# Reading an antibody interface on a glutaredoxin family protein

The target is a glutaredoxin family protein from Micrococcaceae, and the binder is an antibody Fv. All structures and changes in binding here are computed, and none has been confirmed by measurement.

Target sequence: MSSVQTPREIKLLVRSGCHLCLAAAKTLDEVTSRLGYTWQSVDIDEDPELLAQHSEEVPVLLVDGRVRDFWVIDAQRLESLLAG

Starting design: VH: EVQLQESGPSLVKPSQTLSLTCSVTGDPSLVGALSWIRKFPGNKLEYMGYIAKDGGTNYHPSLKSRISITRDTSKNQHYLQLSSVTTEDTATYYCANLPFDYWGEGTLVTVSA VL: DIVLTQSPATLSVTPGDSVSLSCRASQSVLFFLHWYQQKSHESPRLLIKYAMSLESGIPSRFSGSGSGTDFTLSINSVETEDFGMYFCQQDKRLPYTFGGGTKLEIK

A model of the two together, with the target as the first chain:
């Protein structure tokens, strides 16, 4: 009997000039690959509403539409969130 | 260690459905989402789509009406189906992990009358 | 679709030369640009992730730079095993796309 994981929407808000965003993307790659999820980047410079809300906070981790982490993404916290 | 290996027919006639299998051996937990990529004559690479472990798929828009990517978790196998093929679908087909860090050996599929 | 344009199409060099390969994106991909090597009769091999991060096991003579629309793969002192095809690939935006490749060949 196989298990089917619940689909999750995982997004990382990023922008040009964001020195922490590369490390965050690598963390997302490591955690989501182990758990079988995918994620998408969102360039906030292309979205005025997101830019107004998040310009000083990138990178921002959204899971299922909710902010869960920012700046330095904690791998263990992300893993726990996605496993639970 | 994980190994990916494509299998299926090497010759398919126009208008038929191309069907390929990607078998995952070794440690399948190292494969998150499984992608299909093809390389045309002339060395052009095209991302075709992926299937994640949660069953979610993404397909290249130019292929969306003809492509299906599925999997059988009990066999550690993933499948590509591409319907209504033409000679323009002649290519080497690869399965790969997403984010494309592990690739299969590739299998050449020729579409010819 | 984001078009990645690689230049030159072919680069002929002698072992020991240092080279740079160009990849230009039709719109910004930020740092979401990756580099692959494919030798004859082999599958593509990931060299550099996120413009500049060298993958484990890849020799330090390879390096990457750039962001936005202009990216460079550099090989310091080319060795005979480096000849083959090089592709860039973006994953900032679906559908993911590859460049047309640069063939690095012996002069």
């Amino acid at each position: 009997m196989s298990s089917v994981q619940t689909p999750r929407e995982i997004k990382l808000l990023v922008r040009s000039g964001c020195h922490l965003c590369l490390a965050a993307a690598k963390t997302l790659d490591e955690v989501t690959s182990r758990l079988g999820y995918t994620w998408q980047s969102v360039d906030i410079d292309e979205d005025p509403e997101l830019l107004a809300q998040h310009s000083e906070e990138v990178p921002v981790l959204l899971v299922d539409g909710r902010v869960r982490d920012f700046w330095v993404i904690d791998a263990q916290r992300l893993e726990s969130l996605l496993a639970g | 260690e994980v190994q990916l290996q494509e299998s299926g027919p090497s010759l398919v006639k126009p208008s038929q459905t191309l069907s390929l299998t990607c078998s995952v051996t070794g440690d399948p937990s190292l494969v998150g989402a499984l992608s299909w990529i093809r390389k045309f004559p002339g060395n052009k690479l095209e991302y075709m789509g992926y299937i994640a472990k949660d069953g979610g798929t993404n397909y290249h828009p130019s292929l969306k009406s003809r492509i299906s990517i599925t999997r059988d978790t009990s066999k550690n196998q993933h499948y590509l189906q591409l319907s209504s093929v033409t000679t323009e679908d002649t290519a080497t087909y690869y399965c790969a992990n997403l984010p494309f860090d592990y690739w299969g050996e590739g299998t050449l599929v020729t579409v010819s009358a | 679709d984001i078009v990645l344009t690689q230049s030159p199409a072919t680069l002929s060099v002698t072992p020991g030369d240092s080279v740079s390969l160009s990849c230009r994106a039709s719109q910004s991909v930020l740092f979401f640009l990756h580099w692959y090597q494919q030798k004859s009769h082999e599958s593509p091999r990931l060299l550099i992730k996120y413009a500049m991060s060298l993958e484990s096991g890849i020799p330090s003579r390879f390096s990457g730079s750039g962001s936005g629309t202009d990216f460079t793969l550099s090989i310091n002192s080319v060795e005979t095993e480096d000849f083959g095809m090089y592709f860039c690939q973006q994953d900032k935006r679906l559908p993911y796309t590859f460049g047309g490749g640069t063939k690095l060949e012996i002069k």

Numbering is sequential along each chain. H: and L: mark the binder's heavy and light chains; residues without a prefix belong to the target.

At the start, the light chain covers a target helix. L:Phe31 rests on Cys21, Leu22 and Ala25, while L:Tyr50 and L:Lys49 engage Asp29. Nearby, L:Leu30 and L:Phe32 lie against Val14 and its neighbours, and L:Lys92 and L:Arg93 face an acidic patch formed by Asp43 and Glu46. The heavy chain's CDR-H2 meets loop residues, including Pro7, Gly36 and Thr38.

Each design is made from, and compared with, the baseline: the best design so far.

## Design 1: H:Ala52 and L:Val29

Problem: Is predicted binding worse after swapping H:alanine 52 to threonine and L:valine 29 to isoleucine?

Solution: No, it is better, and this becomes the baseline. In CDR-H2, alanine only grazes Gly36 and Thr38, whereas the larger threonine packs against Thr38. H:Asp54 gains a hydrogen bond to the Arg8 backbone and contact with Tyr37, and H:Leu98 reaches Thr38. L:29 makes no steady contact either way. A snugger heavy chain may explain the gain, but neither swap is tested alone.

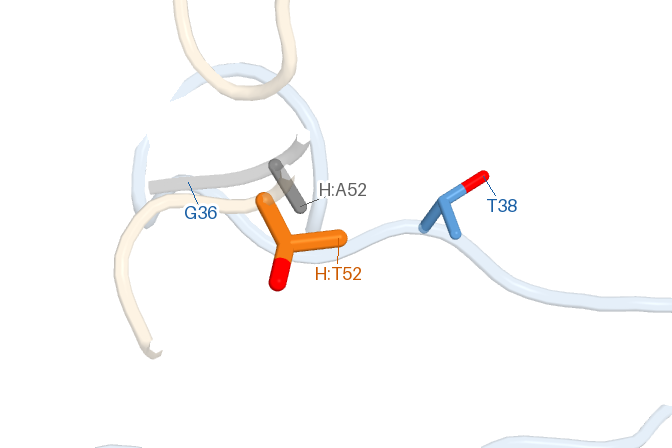
H:alanine 52 to threonine beside Gly36 and Thr38, with the old side chain gray, the new one orange and target residues blue. The close-ups each come from a single predicted structure, whose polar contacts are dashed; the description keeps to bonds found in a majority of the models.

## Design 2: H:Pro99

Problem: True or false: H:proline 99 to glycine weakens predicted binding.

Solution: True, so the baseline stays. This CDR-H3 proline only brushes Asp29, yet with glycine both L:Leu94 and L:Tyr96 lose hold of Gln40. Proline's rigid ring may steady the neighbouring loops.

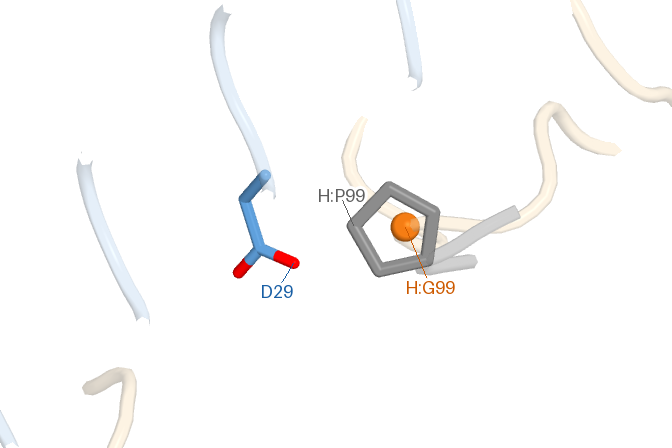
H:proline 99 to glycine near Asp29.

## Design 3: H:Lys53 and L:Leu30

Problem: True or false: H:lysine 53 to arginine with L:leucine 30 to tyrosine strengthens predicted binding.

Solution: False; it gets far weaker, and both swaps are dropped. In CDR-L1, tyrosine keeps leucine's contacts and adds hydrogen bonds to Asp43 and the Ser16 backbone. However, H:53 loses its backbone hydrogen bond to Gly36, H:Asp54 leaves Tyr37 and H:Leu98 leaves Thr38. New bonds in one place evidently need not offset losses in another.

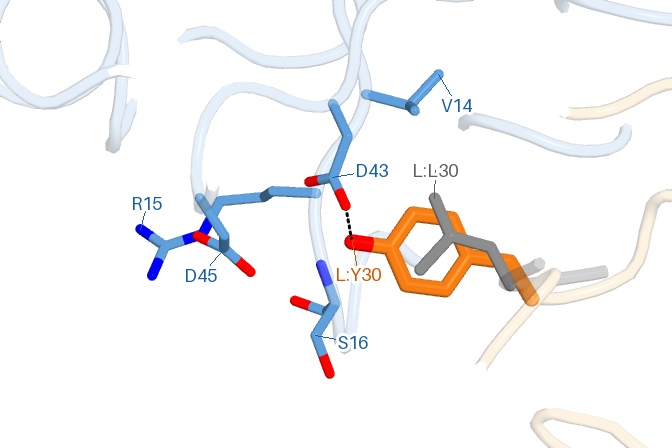
L:leucine 30 to tyrosine among Val14, Arg15, Ser16, Asp43 and Asp45.

## Design 4: H:Gly56

Problem: Is the antibody predicted to bind worse after H:glycine 56 to aspartate?

Solution: Yes, and glycine stays. Aspartate packs on Pro7, which glycine hardly reaches, but H:Asp54 loses Arg8 and Tyr37, and H:Leu98 loses Thr38. This part of CDR-H2 may need glycine's small size or backbone freedom.

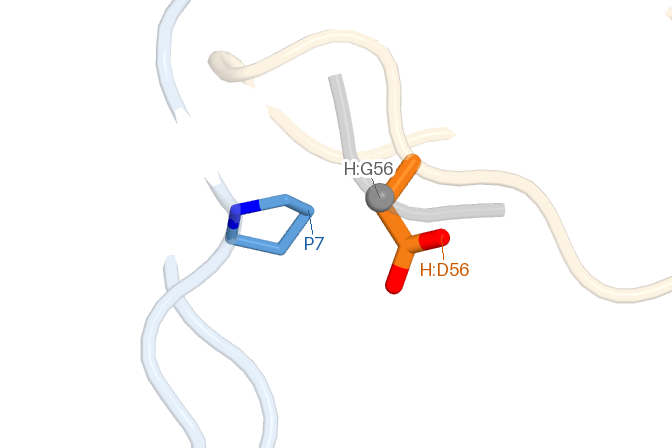
H:glycine 56 to aspartate beside Pro7.

## Design 5: L:Ser53

Problem: True or false: L:serine 53 to aspartate makes a weaker binder in the model.

Solution: False, it makes a stronger one and becomes the baseline. Serine's hydrogen bond from CDR-L2 to Lys26 turns into a salt bridge. Pairing a negative charge with this helix lysine probably outweighs the contact that L:Leu30 loses with Asp43.

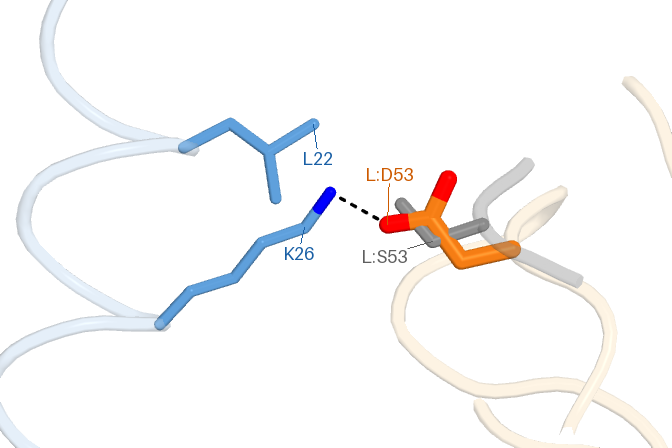
L:serine 53 to aspartate near Leu22 and Lys26.

## Design 6: L:Arg93

Problem: True or false: L:arginine 93 to lysine strengthens predicted binding.

Solution: False; it is essentially unchanged, and arginine stays. Both form a salt bridge from CDR-L3 to Glu46, so either positive side chain seems to serve.

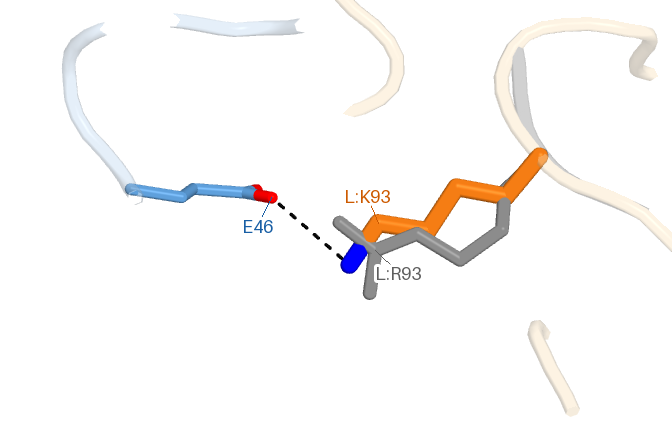
L:arginine 93 to lysine facing Glu46.

## Design 7: L:Phe31 and L:Phe32

Problem: Is predicted binding worse after L:phenylalanine 31 to valine and L:phenylalanine 32 to tyrosine?

Solution: Yes, far worse, and neither is kept. In the baseline, L:Phe31 covers Cys21, Leu22 and Ala25, and L:Phe32 meets Trp39 and Ser41. The variant has no reliable modelled pose. Valine may leave a gap, or tyrosine's hydroxyl may fit poorly; the two cannot be separated.

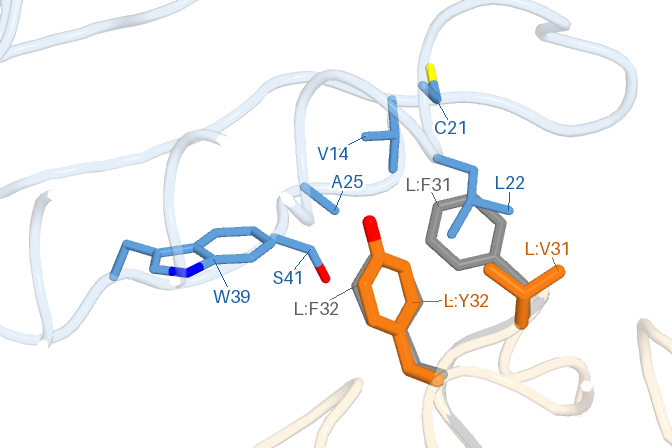
L:phenylalanine 31 to valine and L:phenylalanine 32 to tyrosine, laid onto the baseline's pose near Val14, Cys21, Leu22, Ala25, Trp39 and Ser41.

## Design 8: H:Lys53 and L:Phe32

Problem: True or false: H:lysine 53 to histidine with L:phenylalanine 32 to asparagine weakens predicted binding.

Solution: True, by a wide margin, so the baseline stands. The original residues hold Gly36 and Trp39/Ser41 respectively, but the variant cannot be placed confidently. Small, polar asparagine is a plausible poor substitute for an aromatic ring, though histidine may contribute.

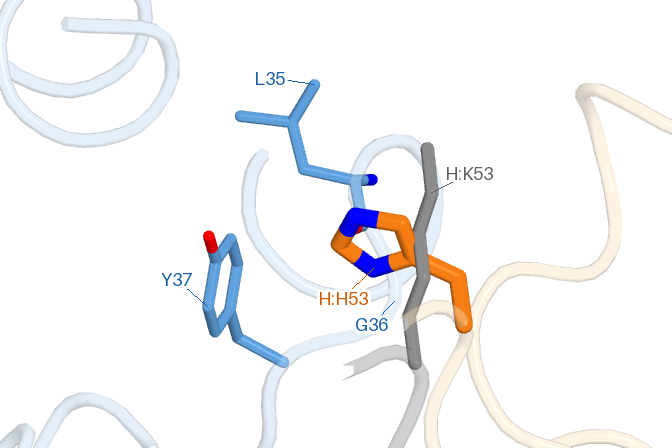
H:lysine 53 to histidine near Leu35, Gly36 and Tyr37.

## Design 9: H:Gly32 and L:Arg93

Problem: True or false: H:glycine 32 to serine with L:arginine 93 to asparagine improves predicted binding.

Solution: False; it gets weaker, and both are dropped. Serine in CDR-H1 presses on Gly36, which glycine only skims, while H:Lys53 loses its backbone bond there and H:Thr52 loses its current contact with Tyr37. Neutral asparagine also gives up the Glu46 salt bridge. Crowding, lost charge or both could be responsible.

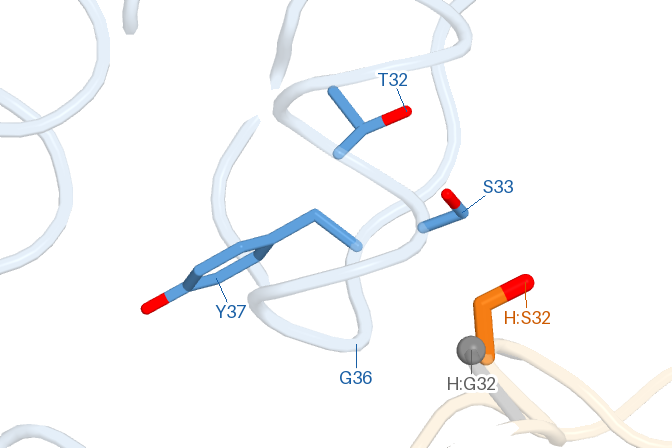
H:glycine 32 to serine near Thr32, Ser33, Gly36 and Tyr37.

## Design 10: H:Lys53

Problem: Is the antibody expected to bind worse after H:lysine 53 to glutamate?

Solution: No, about the same, and lysine stays. Despite the reversed charge, the packing and backbone hydrogen bond with Gly36 persist. A bond between backbones needs no particular charge, which likely explains the tolerance.

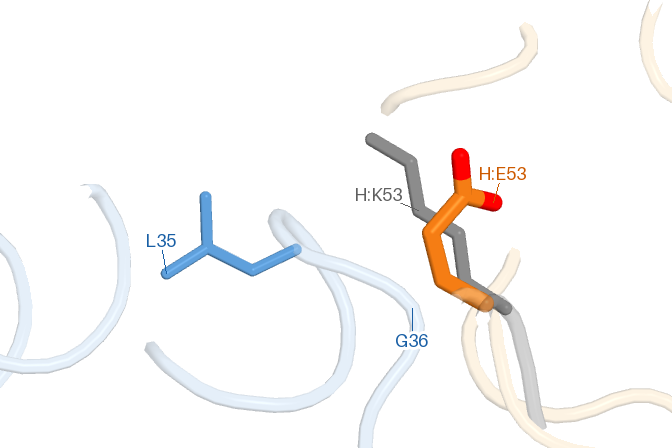
H:lysine 53 to glutamate beside Leu35 and Gly36.

## Design 11: H:Leu98 and L:Arg93

Problem: True or false: H:leucine 98 to alanine with L:arginine 93 to lysine weakens predicted binding.

Solution: False; it barely shifts, and the baseline stays. Lysine again pairs with Glu46. Alanine in CDR-H3 only grazes Ser33 and Thr38, suggesting that leucine's packing on Thr38 is dispensable.

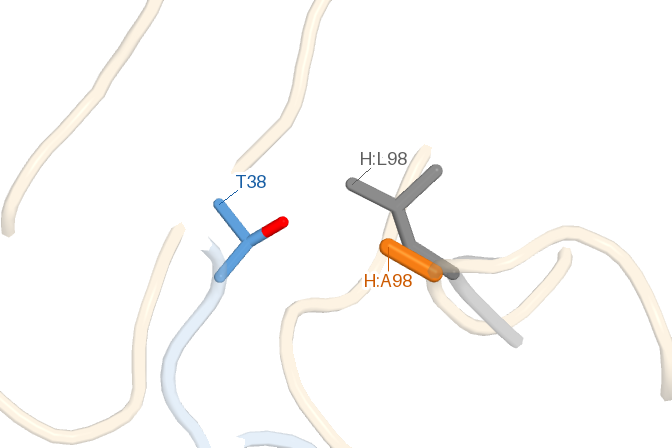
H:leucine 98 to alanine near Thr38.

## Design 12: H:Gly56 and L:Lys92

Problem: True or false: H:glycine 56 to proline with L:lysine 92 to arginine strengthens predicted binding.

Solution: False; it is far weaker, and neither is kept. No dependable pose emerges. In the baseline, L:Lys92 bridges to both Asp43 and Glu46 and makes a backbone hydrogen bond to Ser41. Arginine keeps the charge but changes the shape, while proline restricts the CDR-H2 backbone near Pro7. Either could disturb the fit.

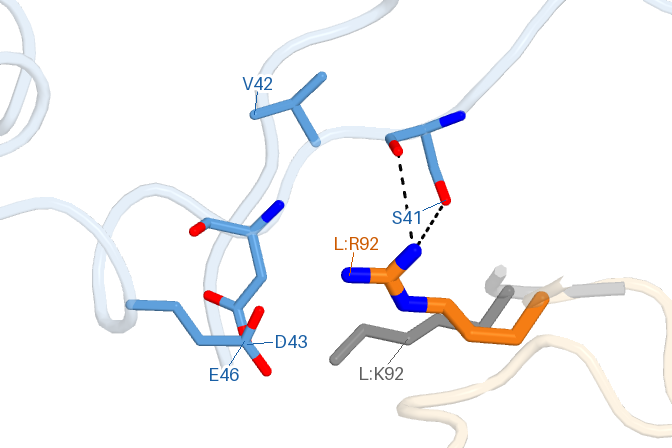
L:lysine 92 to arginine near Ser41, Val42, Asp43 and Glu46.

## Design 13: H:Ser29 and H:Gly56

Problem: Is predicted binding worse after H:serine 29 to threonine and H:glycine 56 to proline?

Solution: Yes, far worse, so the baseline stands. Threonine brushes Ser33 and Arg34 just as serine does, and proline makes no steady contact. H:Thr52 shifts from Tyr37 to Thr38, and contacts appear with Gln5 and Arg15. These changes hardly explain so large a drop, but proline, shared with design 12, is the likelier cause.

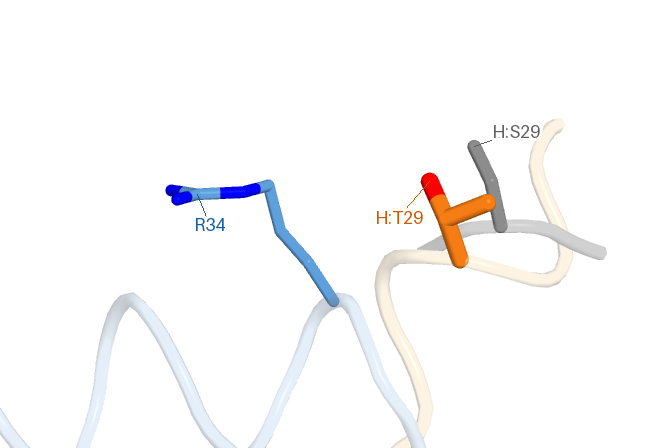
H:serine 29 to threonine near Arg34.

## Design 14: L:Tyr96

Problem: True or false: L:tyrosine 96 to isoleucine makes a weaker binder in the model.

Solution: True, and tyrosine stays. Isoleucine has no hydroxyl to continue the hydrogen bond from CDR-L3 to Gln40. The L:Lys49 salt bridge to Asp29 also disappears, although H:Thr52 gains Thr38. Gln40 appears to favor a polar partner with reach.

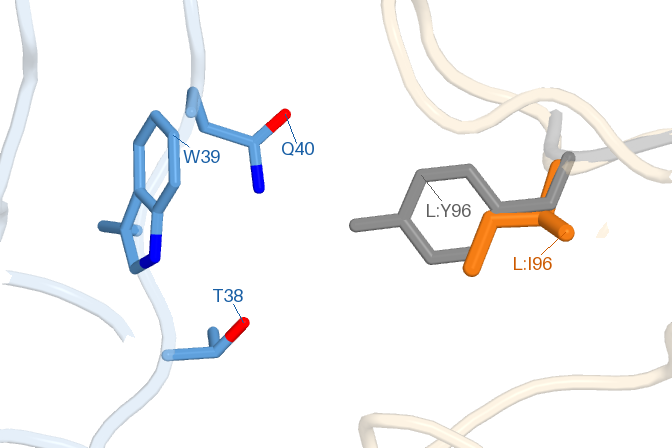
L:tyrosine 96 to isoleucine near Thr38, Trp39 and Gln40.

## Design 15: L:Leu30 and L:Arg93

Problem: True or false: L:leucine 30 to isoleucine with L:arginine 93 to lysine strengthens predicted binding.

Solution: False; it is essentially unchanged, and neither is adopted. Isoleucine trades leucine's contact with Ser16 for Arg15 and Asp43, and lysine keeps Glu46. The L:Lys49 bridge to Asp29 is lost here too, so that loss alone probably does not explain design 14.

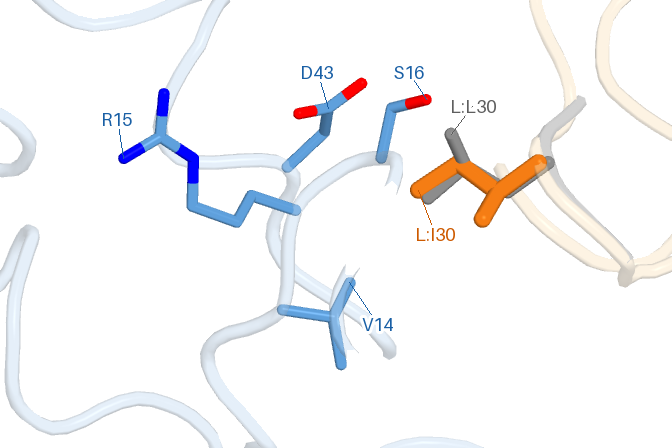
L:leucine 30 to isoleucine among Val14, Arg15, Ser16 and Asp43.

## Design 16: H:Thr52 and L:Leu30

Problem: Is the antibody predicted to bind worse after H:threonine 52 to alanine and L:leucine 30 to glycine?

Solution: Yes, far worse, and both are dropped. The model finds no convincing pose. The swaps trim the side chains resting on Tyr37 and Ser16. Since the starting design docks with H:Ala52, suspicion leans toward glycine, though it is not tested alone.

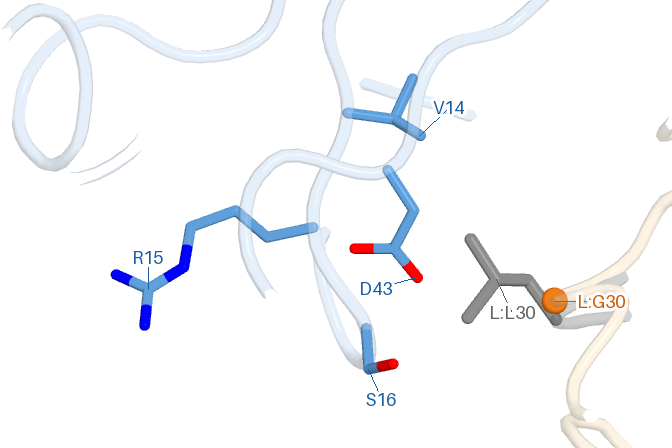
L:leucine 30 to glycine near Val14, Arg15, Ser16 and Asp43.

## Design 17: H:Lys53 and H:Leu98

Problem: True or false: H:lysine 53 to isoleucine with H:leucine 98 to serine weakens predicted binding.

Solution: False, it strengthens it, and this becomes the baseline. Isoleucine keeps the Gly36 contacts and adds packing on Tyr37, a natural partner for a hydrophobic side chain. Serine largely lets go of Thr38, while H:Ala33 gains a backbone hydrogen bond with Tyr37. Together the swaps may let this target loop settle closer.

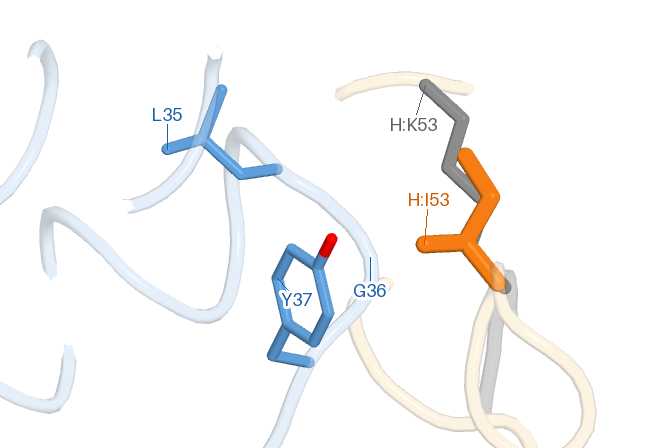
H:lysine 53 to isoleucine beside Leu35, Gly36 and Tyr37.

## Design 18: H:Gly56

Problem: True or false: H:glycine 56 to glutamate strengthens predicted binding.

Solution: False; it gets weaker, and glycine stays. Like aspartate, glutamate gains Pro7 while other contacts go: H:Ala33 and H:Thr52 lose Tyr37, and H:Tyr50 loses a hydrogen bond to Gln40. Again, the loop seems to fit best without a side chain here.

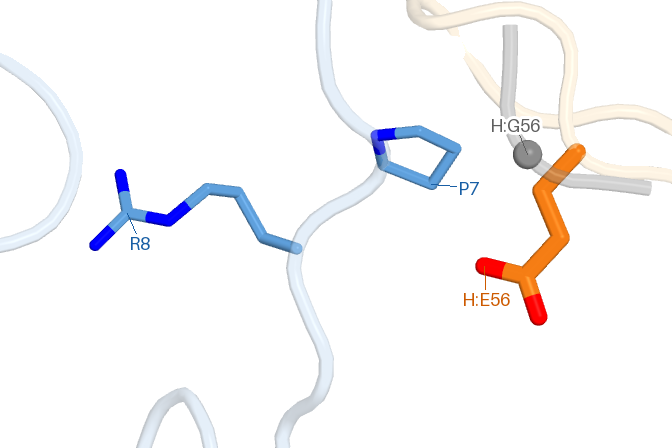
H:glycine 56 to glutamate near Pro7 and Arg8.

## The resulting antibody

Design 17 is the best overall, with a confidently modelled interface and far better predicted binding than the start. It carries H:Thr52, H:Ile53, H:Ser98, L:Ile29 and L:Asp53.

Final design: VH: EVQLQESGPSLVKPSQTLSLTCSVTGDPSLVGALSWIRKFPGNKLEYMGYITIDGGTNYHPSLKSRISITRDTSKNQHYLQLSSVTTEDTATYYCANSPFDYWGEGTLVTVSA VL: DIVLTQSPATLSVTPGDSVSLSCRASQSILFFLHWYQQKSHESPRLLIKYAMDLESGIPSRFSGSGSGTDFTLSINSVETEDFGMYFCQQDKRLPYTFGGGTKLEIK

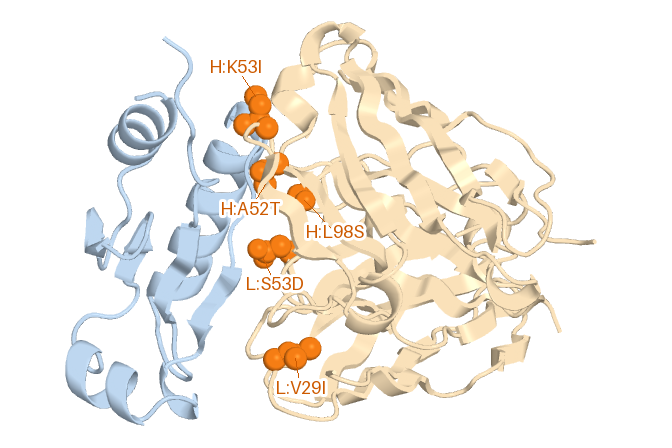
The final complex, with the target pale blue, the binder pale orange and side chains that differ from the start as orange spheres.

## What this target wants

On the helix, the predictions favor aromatic cover from L:Phe31 and L:Tyr50, with a negative charge at L:53 opposite Lys26. Alongside, they favor keeping L:Phe32 against Trp39 and Ser41, and leucine or isoleucine at L:30.

The acidic patch suits positive partners: lysine at L:92, and arginine or lysine at L:93. Gln40 suits hydrogen bonds from L:Tyr96 and H:Tyr50.

Around Gly36 and Tyr37, the predictions favor backbone hydrogen bonds and close packing, reached here with H:Thr52, H:Ile53 and a small residue at H:98, though their separate shares are unknown.

They disfavor replacing H:Gly56 or H:Pro99, which scarcely touch the target but seem to shape the loops. Paired swaps that alter L:Phe32 or strip the side chain from L:30 also fare badly. Above all, avoid gaining one contact at the cost of those that seat the heavy chain.